Scientist: The target is a DUF2059 domain-containing protein from Acinetobacter.

Target sequence: MKKFNQTLSCILLSVCSFSIFAQPATSTSVERAMELSDIKATLAQSQKEMRPVYDKQAEEMLKKIFNTLTLNAEQKKAAHQIADVTESFSNKLISDPKFLQMLKNTYMQTFTEEEVLANIQFLETPIGQSINKKNSLLMSKIMQNSMEMSSQMMQDPKIQKEVNQKIEKILMPLFEQKEKVNNGNIHAD

Starting binder: SERKRRRISRLFFEFLVLANELFLEYVAAAEGGEGGPVRAAEAAVSYSVKFERLVDQLRDVFNS

Here is the predicted structure of the unmutated complex.
Amino acid sequence: MKKFNQTLSCILLSVCSFSIFAQPATSTSVERAMELSDIKATLAQSQKEMRPVYDKQAEEMLKKIFNTLTLNAEQKKAAHQIADVTESFSNKLISDPKFLQMLKNTYMQTFTEEEVLANIQFLETPIGQSINKKNSLLMSKIMQNSMEMSSQMMQDPKIQKEVNQKIEKILMPLFEQKEKVNNGNIHAD
Amino acid sequence: SERKRRRISRLFFEFLVLANELFLEYVAAAEGGEGGPVRAAEAAVSYSVKFERLVDQLRDVFNS
Repeated sequence: MKKFNQTLSCILLSVCSFSIFAQPATSTSVERAMELSDIKATLAQSQKEMRPVYDKQAEEMLKKIFNTLTLNAEQKKAAHQIADVTESFSNKLISDPKFLQMLKNTYMQTFTEEEVLANIQFLETPIGQSINKKNSLLMSKIMQNSMEMSSQMMQDPKIQKEVNQKIEKILMPLFEQKEKVNNGNIHAD
Repeated sequence: SERKRRRISRLFFEFLVLANELFLEYVAAAEGGEGGPVRAAEAAVSYSVKFERLVDQLRDVFNS
């Protein structure tokens, strides 16, 4: 009697495991995952975290345009206004209901139901919530630091000299070859 | 001049598009799991190169 029940239980578990990998994500489960991650609050916080980037980029833009290391009061006001316009442009996109619908549809097209349910289970834990909230901050800091490192590398006189010397050695023969072709055309026999 | 103002406006709009693309890459990296840090770093480097080029163009047009 009990051995038959154990055999049936093993068969049912095998069938359930097989079904896990075949099902696309449902609208209901994706909506629940998006609610648990608080997608609207995440987008709003992301804008706050991006504002310093917009401010810095606007100031660097004006410093280069006016060839100055220090902006005057009018230029600082203009930089602030440029950053306002930049932020407003992004806000119009993420405030459009079609944007949130696109996010939902993309989740449904990307993940299986089983993956979304596992994500829901993770997000229902206190540690899951903590990690979710910290991901936005982590990515903002990585992006800001990477932009600074890239800018420093592009503006570093030692790196510029090394790159310029290497490029000159590569291009010098090609410039001489092009000059010979142009002079040969002028000196045509 | 009207042509100069048009060129400045076009370049500024390209900057807005570029900044919006950076924001969308930031959001995608934050939602993307394991690949997020690499994606964010790559987007930031790509943006930095394009930003410097756009600003050089704006400087040249503004001072022409």

All structures and outcomes here are computed predictions, with no binding measurements behind them.

What does A40G+F62R do to the binder?

Colleague: The predicted effect is strongly negative, so the starting binder remains the working design. A40 only grazes the target, while F62 rests against the target's I65 and F66. The variant cannot be placed reliably, so any cause is a guess: glycine may loosen the second helix, or arginine may suit that hydrophobic patch poorly.

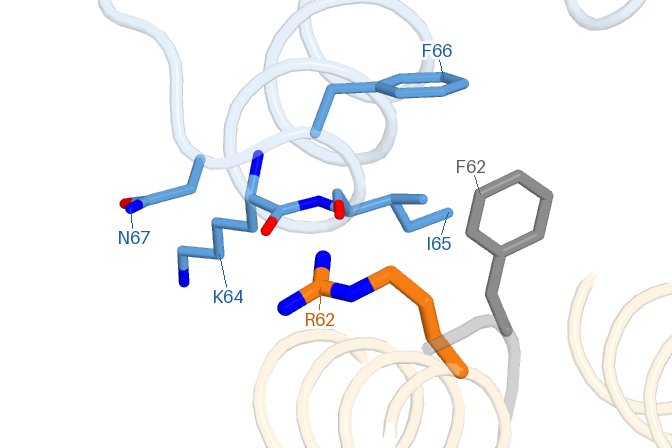
F62R, overlaid on the earlier design's pose, near target K64, I65, F66 and N67, with the old side chain gray, the new one orange and target residues blue. Throughout, dashed lines are the polar contacts of just the one model drawn; some don't hold up in repeat predictions, and the text doesn't count them.

Scientist: And A19M+E31Q?

Colleague: This is predicted to bind more tightly and becomes the working design. Methionine reaches the target's Y54, Q57 and T86, plausibly filling space that alanine left empty. Q31 gives up glutamate's hydrogen bond to target Y107 and only brushes I39 and T42.

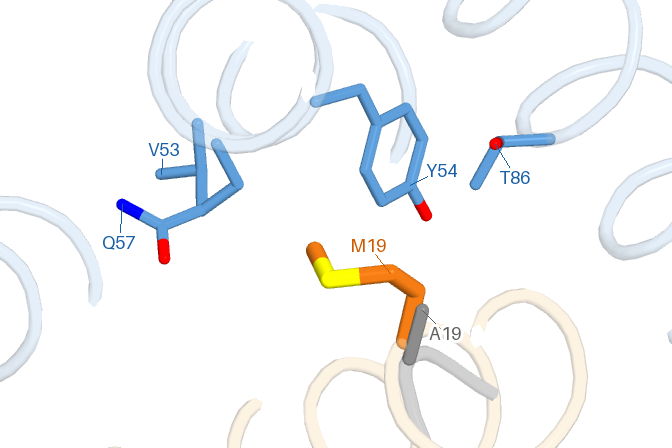
A19M with target V53, Y54, Q57 and T86.

Scientist: What about F12D+L24K+E25L?

Colleague: Predicted binding is much weaker, with no dependable pose, and we drop it. F12 normally meets the target's I82, and L24 its L93 and F99, while E25 is hardly involved. Putting charges against those greasy surfaces is a likely cause.

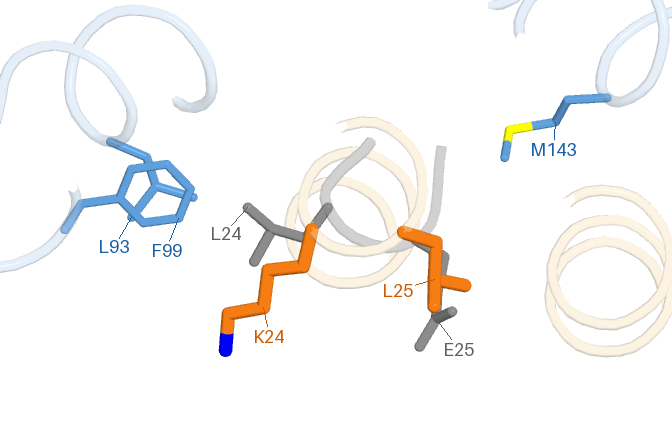
L24K and E25L with target L93, F99 and M143.

Scientist: How does F15Y+Y26F fare?

Colleague: The predicted effect is positive, and both substitutions stay. Y15 keeps the target's M61 but loses Q57 and I82. F26 still lies among target M50, M139 and M143, without tyrosine's hydrogen bonds to E49 and the S136 backbone. Those losses don't explain a gain, though binder L16 does regain contact with target F89.

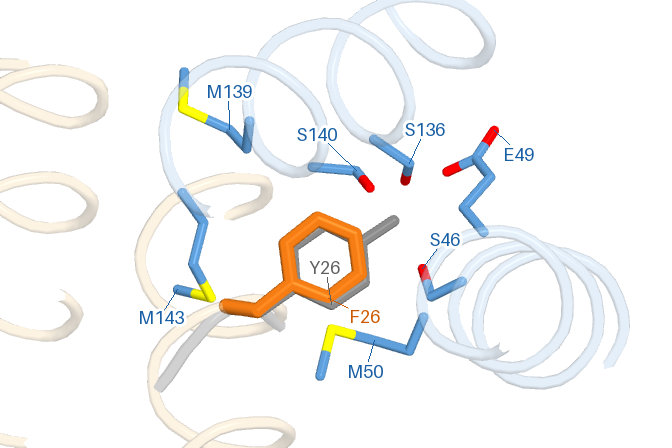
Y26F with target S46, E49, M50, S136, M139, S140 and M143.

Scientist: And N20A+Y47F+S48L?

Colleague: It is predicted to bind more tightly, so we build on it. A20 and F47 shed hydrogen bonds to the target's S90 and Q57, respectively, but keep their packing. Leucine at 48 settles against target M147, S150 and S151, a surface serine scarcely reached. The added hydrophobic coverage may outweigh the lost bonds.

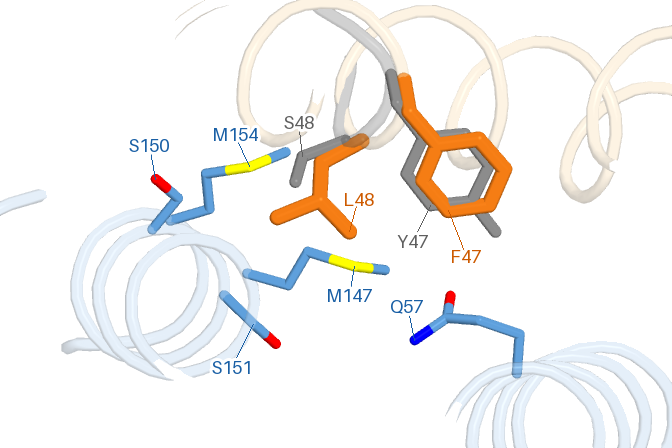
S48L and Y47F with target Q57, M147, S150, S151 and M154.

Scientist: What happens with F23R+V27I+V61A?

Colleague: The predicted effect is positive, and this becomes the working design. Arginine keeps phenylalanine's contacts with the target's S46, Q47, M50 and I94, and adds hydrogen bonds to S46, S90, N91 and the L43 backbone. Its long stem and polar tip seem to suit this mixed pocket. I27 adds target S46 to its L43 contact, and binder Q31 now bonds to target S37. Position 61 has no lasting contact either way.

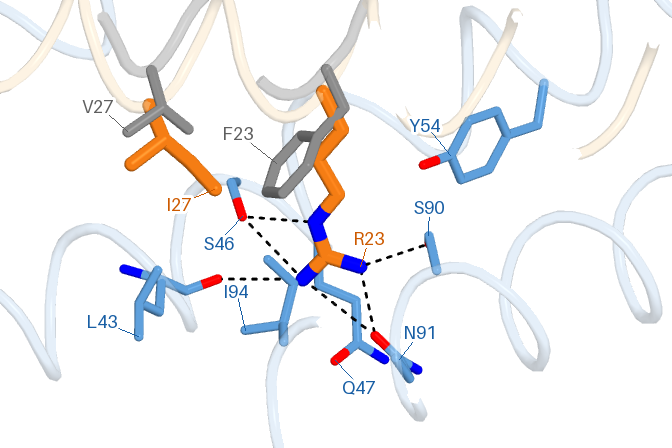
F23R and V27I with target L43, S46, Q47, Y54, S90, N91 and I94.

Scientist: What about V49I+E52D?

Colleague: Predicted binding is essentially unchanged, so the working design stands. Position 49 stays off the interface. Aspartate, though shorter, preserves glutamate's salt bridge to the target's K64 and its contact with M154.

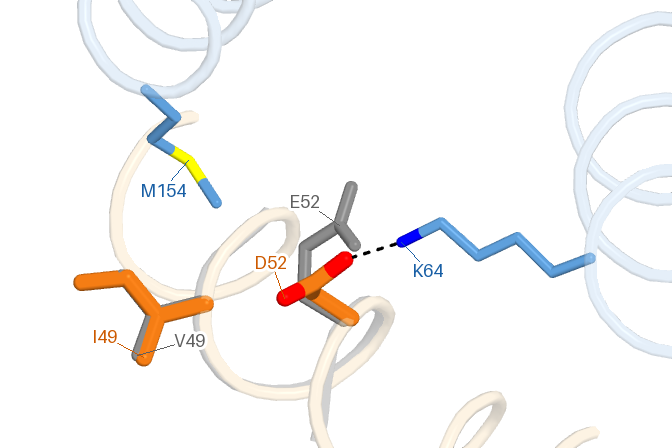
E52D and V49I with target K64 and M154.

Scientist: And L16A+G32S+E52D?

Colleague: The predicted effect is about neutral, and we don't adopt it. Alanine keeps the target's F89 but loses V85 and T86. Binder Y15 picks up target T86 and a hydrogen bond to the A58 backbone, which may compensate. Loop position 32 still just skims target N135, and D52 holds the salt bridge.

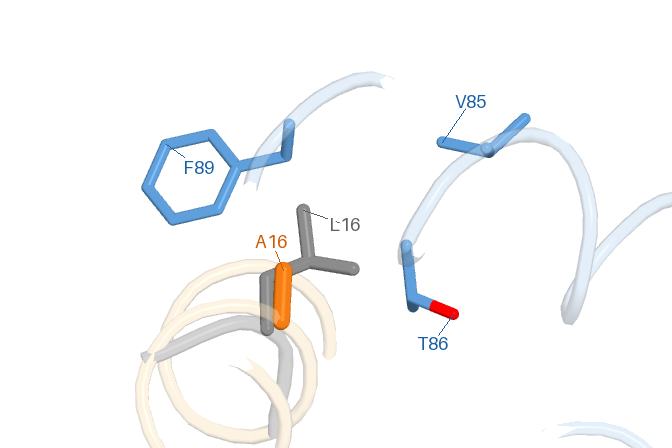
L16A with target V85, T86 and F89.

Scientist: How does L16F+L58R+F62W do?

Colleague: It is predicted to bind far more weakly and is discarded. F16 has the same neighbours as leucine, but R58 loses the target's M61 and W62 loses I65. The end of the second helix probably needs a close hydrophobic fit that charge or extra bulk disrupts.

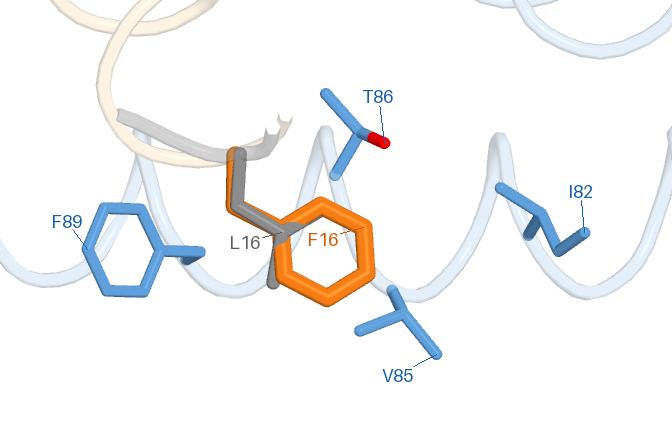
L16F with target I82, V85, T86 and F89, the old binder overlaid on the new pose.

Scientist: What does A30V+F47L give?

Colleague: A negative predicted effect, so neither is kept. Valine adds the target's T42 and M139 to alanine's S136 contact, but L47 loses Q57 and nearly loses M147. The missing ring may be the cost, or valine may crowd its site, since binder Q31 stops resting against target T42.

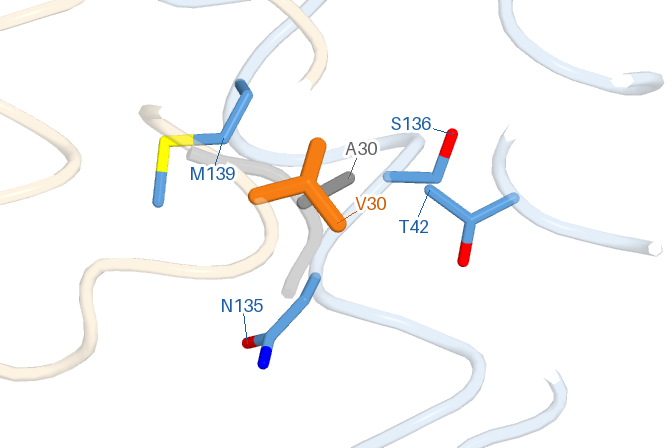
A30V with target T42, N135, S136 and M139.

Scientist: And L22F+R23T+G36F?

Colleague: Predicted binding is much weaker, and we leave it behind. F22 extends beyond the target's M50 to V53, M143 and M147, while loop position 36 remains marginal. Threonine replaces arginine's whole network with a hydrogen bond to target Y54, which makes it the likeliest culprit.

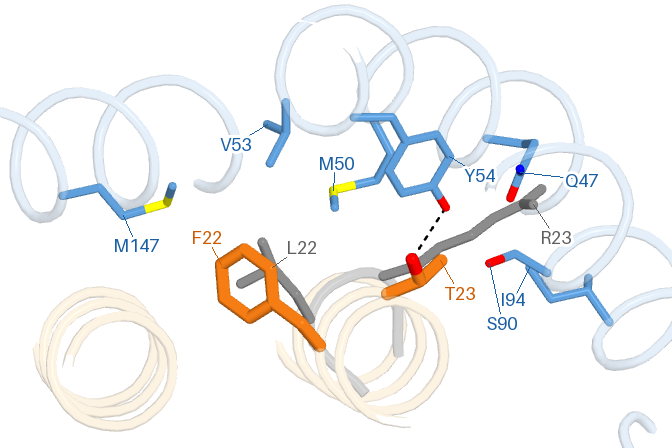
R23T and L22F with target Q47, M50, V53, Y54, S90, I94 and M147.

Scientist: What about Q31R+L48N+F51Y?

Colleague: There is no real predicted change, and the working design stays. R31 adds a hydrogen bond to the target's S37 backbone but loses glutamine's bond to T42. N48 bonds to target S150 and the M147 backbone. Y51 bonds to target Q57 and the M61 backbone, but gives up packing against E60 and M61. The new bonds may only repay lost packing and the cost of shedding water.

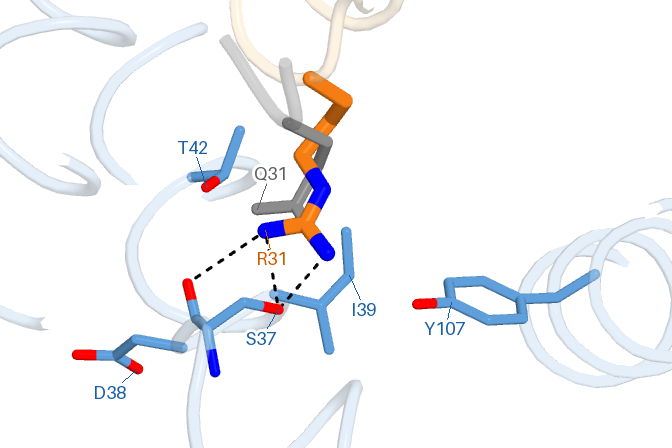
Q31R with target S37, D38, I39, T42 and Y107.

Scientist: How about R23V+A29I+A30I?

Colleague: The predicted effect is large and negative, so we reject it. Valine touches the target's M50 and Y54 but cannot make arginine's hydrogen bonds. I29 keeps target M139, and I30 adds M139 and a backbone bond to N135. Losing arginine probably dominates, though crowding by the isoleucines is possible.

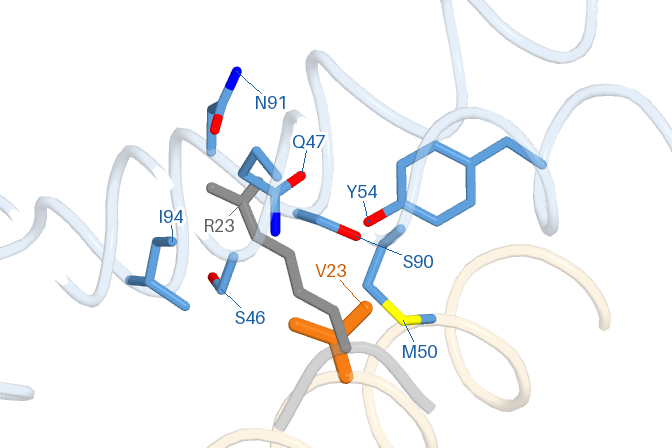
R23V with target S46, Q47, M50, Y54, S90, N91 and I94.

Scientist: And A41R+F62S?

Colleague: This is predicted to bind more weakly and isn't carried forward. Position 41 is peripheral with either side chain. Serine hardly reaches the target's I65, which phenylalanine covered, and binder R59 loses target K64. That again suggests F62 helps seat this end of the helix.

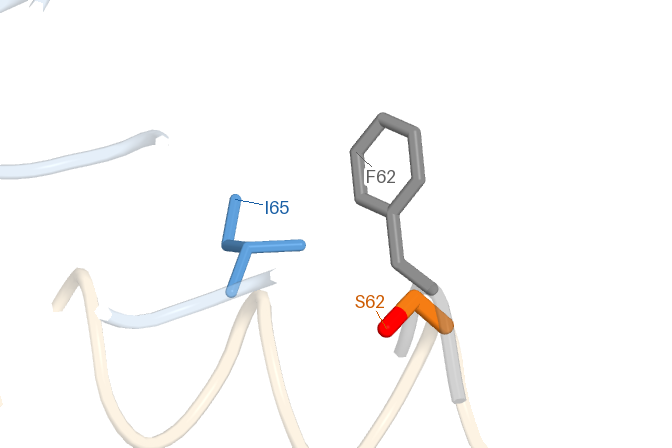
F62S with target I65.

Scientist: What does R23Q+Q31R+E52S do?

Colleague: Predicted binding is far weaker, so the working design holds. Glutamine bonds to the target's S46 and Y54 but misses S90, N91 and the L43 backbone, suggesting polarity alone cannot replace arginine's reach. R31 loses target T42, though it appeared earlier in a neutral design. S52 forfeits the salt bridge to target K64, which may add to the damage.

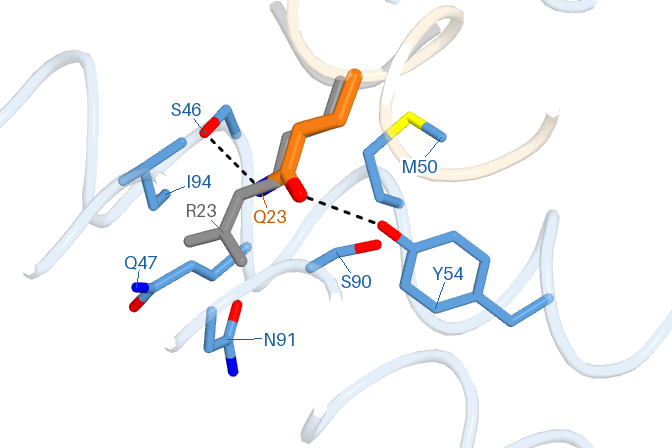
R23Q with target S46, Q47, M50, Y54, S90, N91 and I94.

Scientist: Which design comes out best overall?

Colleague: The one carrying F15Y+A19M+N20A+F23R+Y26F+V27I+E31Q+Y47F+S48L+V61A. It is predicted to bind much more tightly than the start, with a confidently modelled interface.

Final binder: SERKRRRISRLFFEYLVLMAELRLEFIAAAQGGEGGPVRAAEAAVSFLVKFERLVDQLRDAFNS

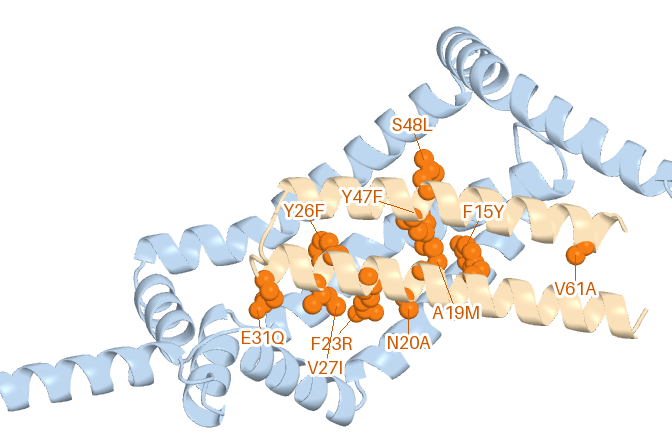
The final complex, with the target pale blue, the binder pale orange and side chains that differ from the start as orange spheres.

Scientist: So what does this target want from a binder?

Colleague: The predictions favor broad hydrophobic coverage around a polar anchor, although substitutions came in groups, so individual roles are inferred. The anchor is binder R23, reaching the target's S46, S90, N91 and L43 backbone. Every design that shortens it fares much worse.

On the first helix, they favor hydrophobic side chains at 12 for target I82 and V85, at 19 for Y54, at 24 for L93 and F99, at 26 for M143 and at 27 for L43. On the second, they favor an aromatic ring at 47 for target M147, leucine at 58 for M61, phenylalanine at 62 for I65, and either acidic residue at 52 for K64. Binder positions 16, 31, 48 and 51 look more tolerant.

The predictions argue against charges at 12, 24, 58 or 62, against shrinking or enlarging F62, and against assuming that extra hydrogen bonds alone improve a design.